# Fitting a minibinder to a kinesin light chain

Aromatic side chains on a protein surface offer a binder something to bury, but polar and charged neighbors complicate the job. Covering them displaces water, and the lost hydrogen bonds may need replacing. That is the problem posed by this largely helical site on a kinesin light chain from Pleosporales, whose sequence here may represent a single domain.

Target sequence: MRALIWKCAITLFSDGRWKEAEDLFEQELQTRKRVLGDEHPHTLSSIGNLASTYGNQGRWKEAEELEVQVMEARKRVLGNEHPHTLTSIDNLA

Starting binder, 80 residues: SDDVSDFSPSQKKEKNRLIAQLQRDYDAYFASGEKSKAKRKALLNSAFDRLDKFFKDNGLADASSALKAFKGIVLEDLDN

Here is the predicted structure of the unmutated complex.
């Protein structure tokens, strides 16, 4: 699983196919949500990175929606003062 | 979205060199296994950062953003 994602991603980056690489990562995040749950720390980190990708593409409303979801989930799972929660709050400031 | 067609031959060469380095550091993390997990992760992180800097220096914000998402997935997986 992990090695297959790596190989696909490297091929897409070598070919300059940035949008297809992003689609691969969106599919991986959907899989992680299904298997690990939306609030698993690894899932939350991946969603935060996707939000950054959306922001750089000018999809700012979609980026904000994901960043809010990450922040709220981190508050529930890790607590309001956890370093990762504070990072999420700073990302929205 | 499609967009290695915008690269000069020298940009393509440097991109491919940095991707090859990234592949080598990924392989070394799993195959050589010699140093602490934190040291091996730091080397891989640096390889990601060099490729990201190349994308940023060449004005490829979309590529940089996609790479950051990929990096996050990979490094989180290495923690488990």
């Amino acid at each position: 699983m992990r090695a297959l994602i790596w190989k696909c991603a490297i091929t897409l980056f070598s070919d300059g196919r940035w949008k297809e690489a992003e689609d691969l990562f969106e599919q991986e995040l959907q899989t992680r949500k299904r298997v690990l749950g939306d609030e698993h720390p690894h899932t939350l980190s991946s969603i935060g990175n996707l939000a950054s990708t959306y922001g750089n593409q000018g999809r700012w409303k979609e980026a904000e929606e994901l960043e809010v979801q990450v922040m709220e989930a981190r508050k529930r799972v890790l607590g309001n003062e956890h370093p990762h929660t504070l990072t999420s709050i700073d990302n929205l400031a | 979205s499609d967009d290695v067609s915008d690269f000069s031959p020298s940009q393509k060469k440097e991109k491919n060199r940095l991707i090859a380095q990234l592949q080598r550091d990924y392989d070394a993390y799993f195959a050589s296994g010699e140093k602490s997990k934190a040291k091996r992760k730091a080397l891989l992180n640096s390889a990601f950062d060099r490729l990201d800097k190349f994308f940023k220096d060449n004005g490829l914000a979309d590529a940089s953003s996609a790479l950051k998402a990929f990096k996050g997935i990979v490094l989180e997986d290495l923690d488990n």

Every structure and binding outcome here comes from computation, with nothing measured in the laboratory. Each mutant is made from the best design so far and compared with it. Mutations are always in the binder.

## 1. D77S

What happens when an aspartate in helix 3 becomes a small, uncharged serine?

Prediction: The mutation is neutral. D77 forms salt bridges with the target's R2 and R32, whereas serine finds no lasting partner. These bridges seem to add little, perhaps because water competes well for exposed charges. D77 stays.

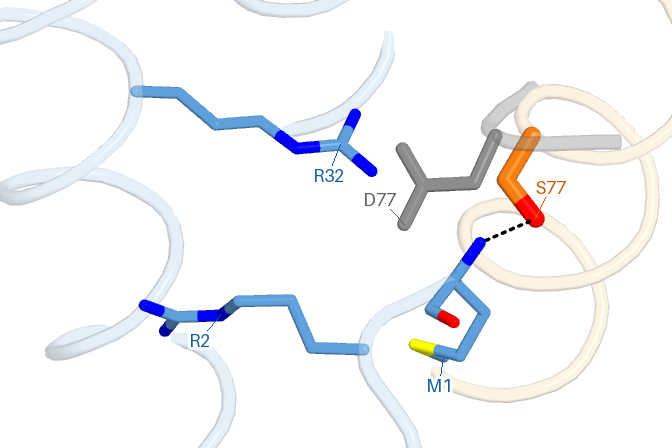
D77S near target M1, R2 and R32, with the old side chain gray, the new one orange and target residues blue. Here and below, any dashes link polar atoms that lie close in one sampled model; the text counts only contacts that most of the models share.

## 2. D3N

Does it matter whether this position in the N-terminal loop holds an acid or an amide?

Prediction: The mutant ranks about the same. A backbone hydrogen bond between D3 and target G16 gives way to a glancing contact with target W18. That bond appears dispensable, and the mutation is not kept.

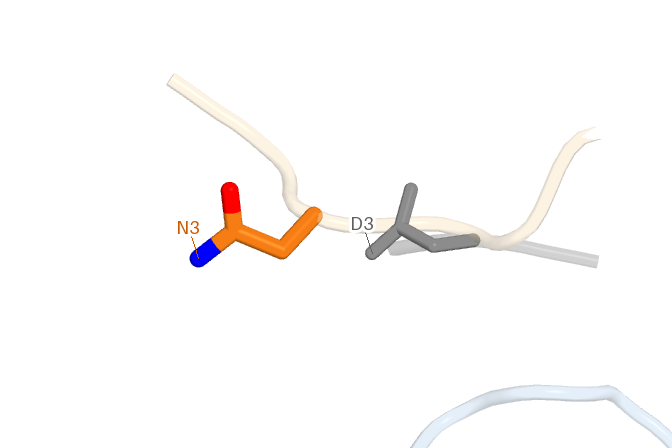
D3N, with the old binder laid onto the new pose and no target residue near enough to draw.

## 3. A66I

How does a larger, branched side chain fare in place of this helix 3 alanine?

Prediction: A66I is expected to enhance affinity. Alanine reaches only target F13, while isoleucine also meets W18, K19, A21, E22 and F25. It probably fills spare room among the aromatic rings, burying more nonpolar surface. Binder D62 also gains a salt bridge with target K19, and binder F70 reaches target I10. A66I is carried forward.

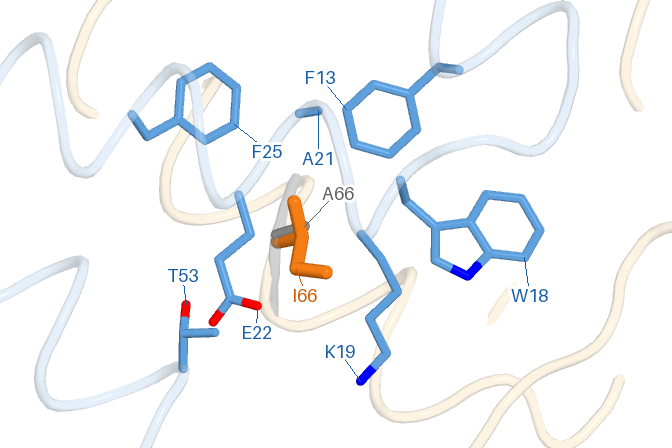
A66I among target F13, W18, K19, A21, E22, F25 and T53.

## 4. F55D

What follows from exchanging a phenylalanine in helix 2 for aspartate?

Prediction: The mutation is strongly deleterious. F55 rests against target F13 and W18, and the mutant has no reliably modelled binding arrangement. Removing a ring and putting a charge beside these aromatics plausibly disrupts the hydrophobic contact, and may unsettle the binder's own fold. F55 is retained.

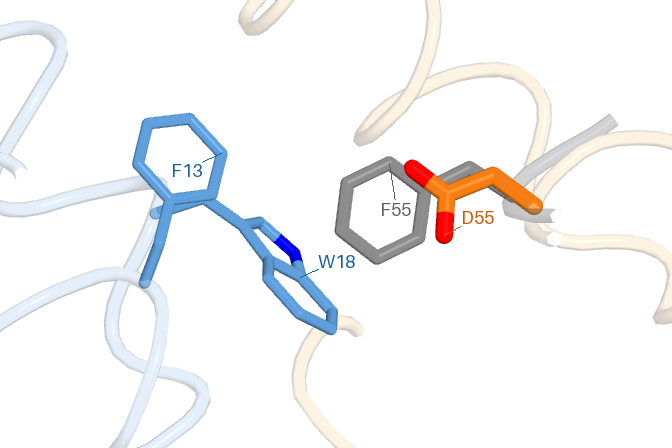
F55D beside target F13 and W18, with the mutant laid onto the earlier design's pose.

## 5. E76S

Can serine stand in for a glutamate near the end of helix 3?

Prediction: The exchange is neutral. E76 touches target H42 and hydrogen-bonds to S45, while serine bonds to the target's R32 and H42. One set of polar contacts seems as useful as the other, and the best design so far is unchanged.

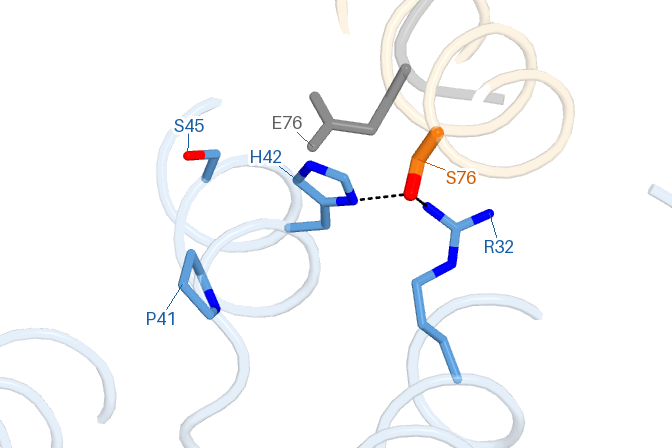
E76S with target R32, P41, H42 and S45.

## 6. S1K and Q23M

What is the effect of lysine at the N-terminus together with methionine in helix 1?

Prediction: The pair is computed to be unfavorable. S1 has no consistent target contact, but Q23 lies against target W6 and hydrogen-bonds to it. Methionine cannot reproduce that amide bond, making it the likelier cause. However, the mutant's placement is uncertain and neither mutation is tested alone. Both are dropped.

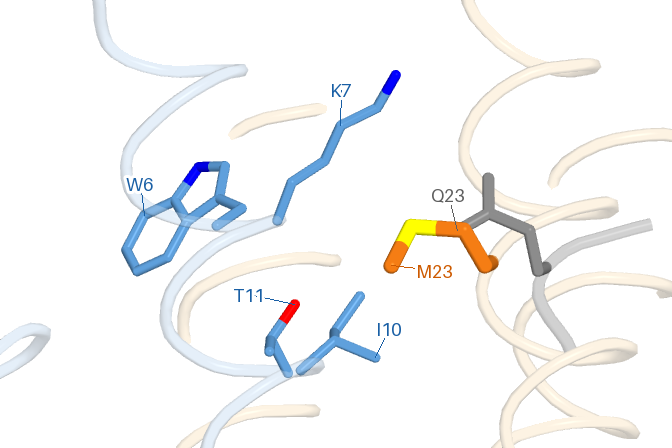
Q23M near target W6, K7, I10 and T11.

## 7. Y26N

How does helix 1 respond when a tyrosine becomes asparagine?

Prediction: The ranking is essentially unchanged. Asparagine still touches target W6, as tyrosine does, and binder F70 and I73 pick up contacts with target M1. An aromatic ring appears unnecessary here, but with no gain, Y26 stays.

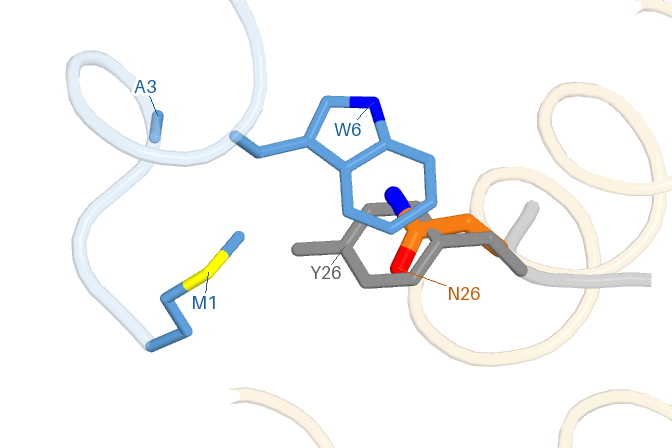
Y26N near target M1, A3 and W6.

## 8. E76Y

What if position 76 in helix 3 takes a tyrosine?

Prediction: This mutant ranks better. Glutamate's contacts with target H42 and S45 are replaced by contacts with D38 and H40. Since serine is neutral here, the benefit probably comes from the ring's reach and broad surface more than from removing the charge.

Other contacts shift too. Binder D62 and the A69 backbone gain hydrogen bonds to target N56 and S46, respectively, while binder S65 loses contact with target T53, and I66 with K19. E76Y joins A66I in the best design so far.

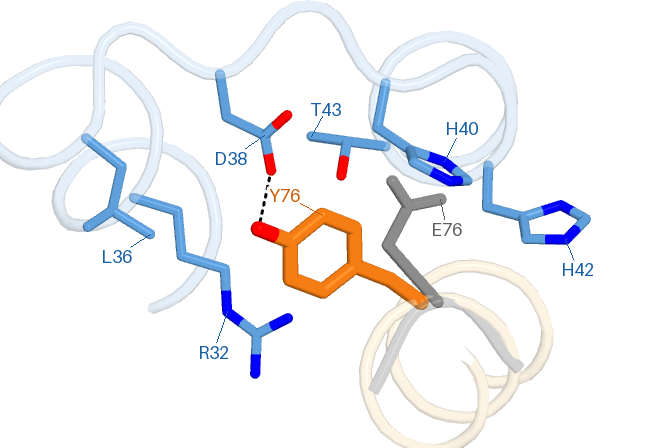
E76Y with target R32, L36, D38, H40, H42 and T43, the old binder laid onto the new pose.

## 9. I19S

What comes of replacing an isoleucine in helix 1 with serine?

Prediction: I19S is expected to reduce affinity sharply. Isoleucine spans target I10, F13 and S14, but serine reaches only S14, likely leaving nonpolar surface poorly covered. Binder L22 and Q23 gain contacts with target I10, while L22's contact and Q23's hydrogen bond with target W6 disappear. I19 is kept.

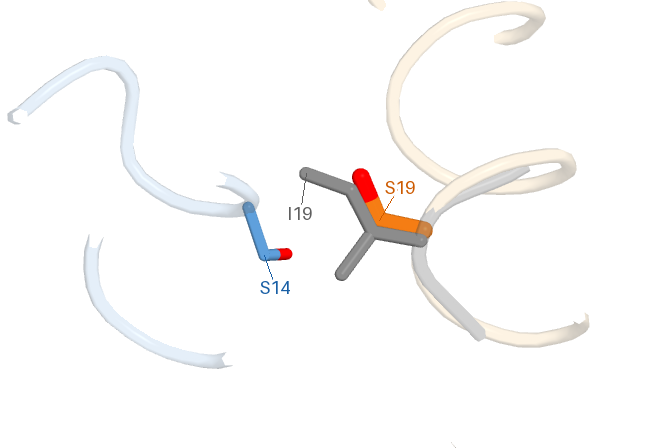
I19S beside target S14, with the old binder laid onto the new pose.

## 10. K15T and D77I

How do threonine in helix 1 and isoleucine in helix 3 fare together?

Prediction: They rank far worse, and no dependable complex emerges. Beforehand, K15 hydrogen-bonds to the backbone of target S14, while D77 contacts target R2 and forms a salt bridge with R32. Because D77S is neutral, losing the acid is an unlikely explanation by itself. Threonine may be too short, or isoleucine may sit badly among arginines, but the pair cannot distinguish these possibilities. Neither is adopted.

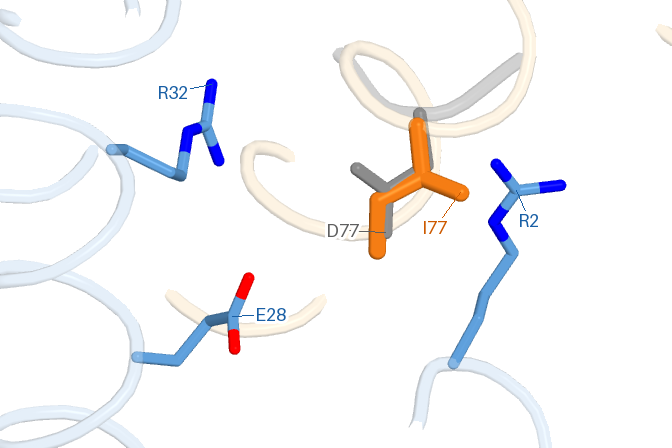
D77I near target R2, E28 and R32.

## 11. D62P

What does proline do in place of an aspartate near the start of helix 3?

Prediction: It is deleterious. D62 makes a salt bridge with target K19 and a hydrogen bond to N56, whereas proline merely grazes N56. The lost polar contacts or the more constrained backbone could be responsible. Binder L60 also loses contact with target W18, and Y76 trades target D38 for L36 and H42. D62 remains.

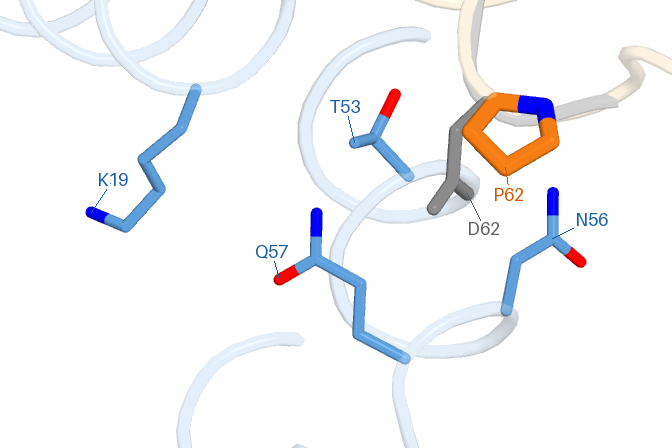
D62P with target K19, T53, N56 and Q57.

## 12. Y26R

Does a long, positively charged side chain suit position 26 in helix 1?

Prediction: The mutant is computed to be neither favorable nor unfavorable. Arginine preserves the contact with target W6, although binder F7 loses target W18 and binder Y76 loses target D38. Together with Y26N, this suggests a tolerant position. Tyrosine is left in place.

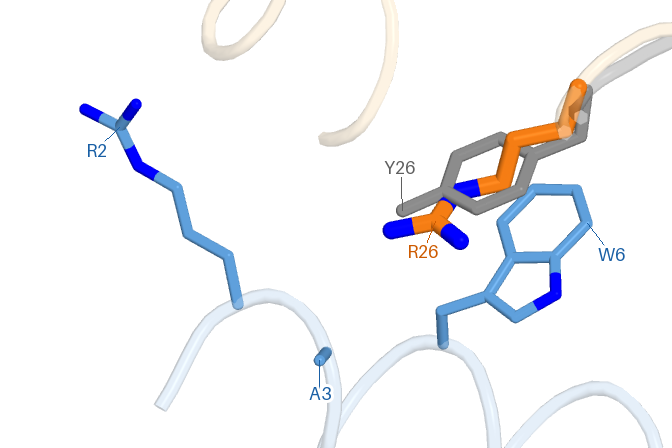
Y26R near target R2, A3 and W6.

## 13. V4I and V74K

What happens when a valine in the N-terminal loop becomes isoleucine and one in helix 3 becomes lysine?

Prediction: The combination is strongly unfavorable. V4 touches target G16 and V74 sits against target W6, but the mutant cannot be placed with confidence. V4I is conservative, so a charge crowded against W6 is the more plausible problem, though this is not isolated. Both valines stay.

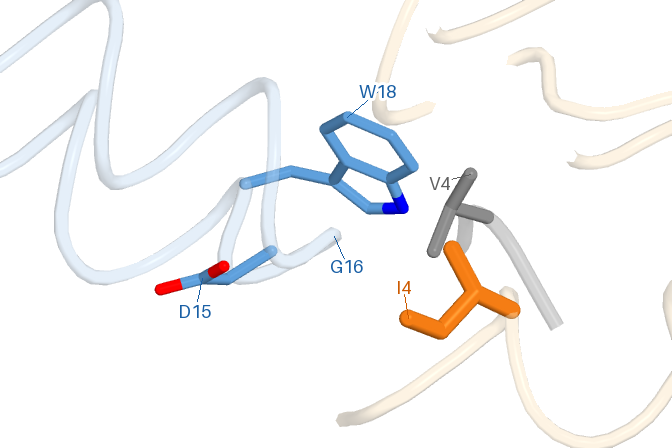
V4I near target D15, G16 and W18.

## 14. K15R and F30M

How does helix 1 take arginine for lysine along with methionine for phenylalanine?

Prediction: The pair is neutral. Arginine keeps the hydrogen bond to the target S14 backbone, consistent with either long donor serving here. It also reaches target W18, while binder F7 and L60 lose contact with that ring. Neither residue at position 30 steadily touches the target. The mutations are not carried forward.

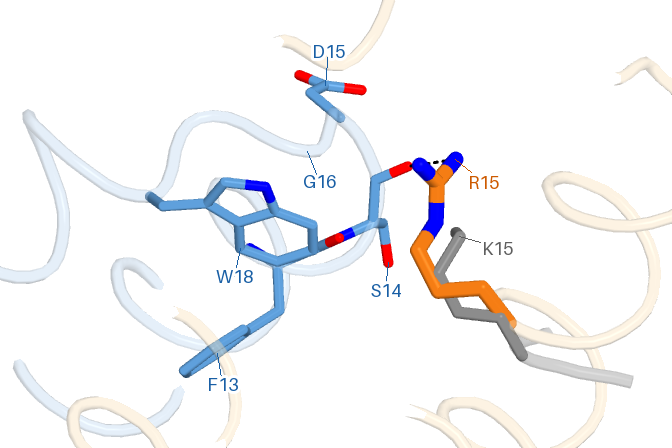
K15R with target F13, S14, D15, G16 and W18.

## 15. A61S and A69H

What results from turning two helix 3 alanines into serine and histidine?

Prediction: Together they are expected to enhance affinity greatly. A61 only brushes target N56, while S61 sits against it and forms a backbone hydrogen bond. A69 touches target S46 and L50, whereas H69 meets F25, S46 and N49, with a hydrogen bond to S46 still present. Histidine's polar ring plausibly suits this boundary between aromatic and polar surface.

Binder S65 also gains contact with target S52 and a hydrogen bond to T53, although D62's bond to target N56 is among the contacts lost. Neither mutation can be credited alone, and both are carried forward.

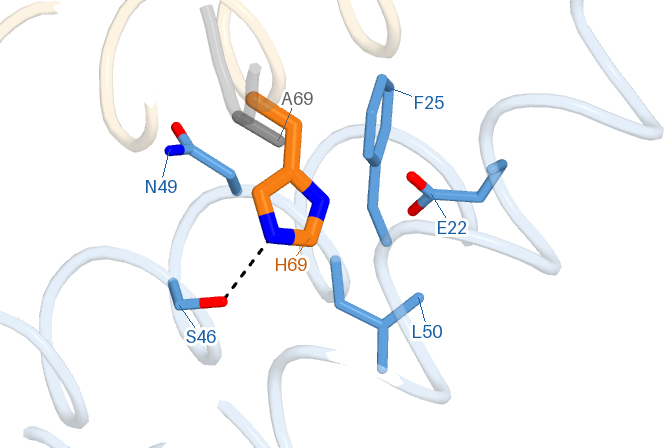
A69H among target E22, F25, S46, N49 and L50.

## 16. L22Y and Y76L

What if a leucine in helix 1 becomes tyrosine while a tyrosine in helix 3 becomes leucine?

Prediction: The mutant ranks much worse, with no trustworthy binding arrangement. L22 normally fits against target W6 and I10, and Y76 now lies along target L36, H40 and H42. Tyrosine may overcrowd the first site, leucine may cover too little of the second, or both. Neither mutation is kept.

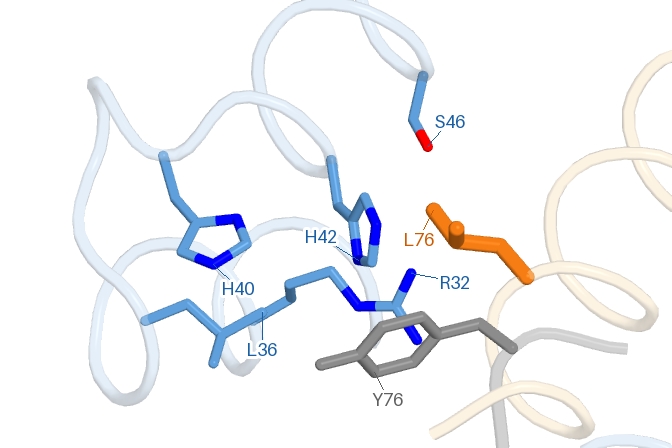
Y76L with target R32, L36, H40, H42 and S46.

## What this target wants from a binder

The best design overall is mutant 15, carrying A61S, A66I, A69H and E76Y, all in helix 3. It ranks far better than the start, and its interface is predicted with confidence.

Final sequence: SDDVSDFSPSQKKEKNRLIAQLQRDYDAYFASGEKSKAKRKALLNSAFDRLDKFFKDNGLSDASSILKHFKGIVLYDLDN

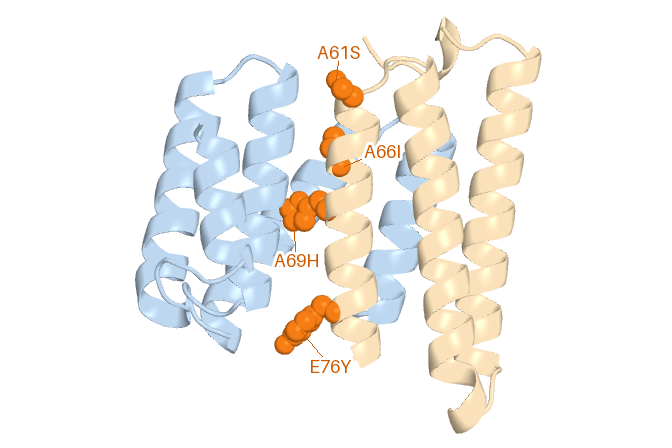
The whole final complex, with the target pale blue, the binder pale orange and side chains that differ from the start as orange spheres.

The predictions favor close hydrophobic cover of the target's W6, I10, F13, W18 and F25. Binder I19, F55 and I66 have the clearest support from single mutations, suggesting that these positions need substantial nonpolar side chains. L22, F48, L67, F70, I73 and V74 complete the modelled core without being tested individually.

Around that core, the predictions favor tyrosine at binder position 76 beside target L36, H40 and H42, and the S61 and H69 pair along the polar surface around target S46, N49 and N56. Hydrogen-bonding side chains at binder positions 15 and 23 seem worth preserving, though that evidence comes from double mutants. Positions 3 and 26 accept the alternatives tried, and position 77 accepts serine.

The predictions argue against small polar or charged replacements in the hydrophobic core and against proline at position 62. More tentatively, they discourage lysine at 74 and tyrosine at 22, both beside target W6.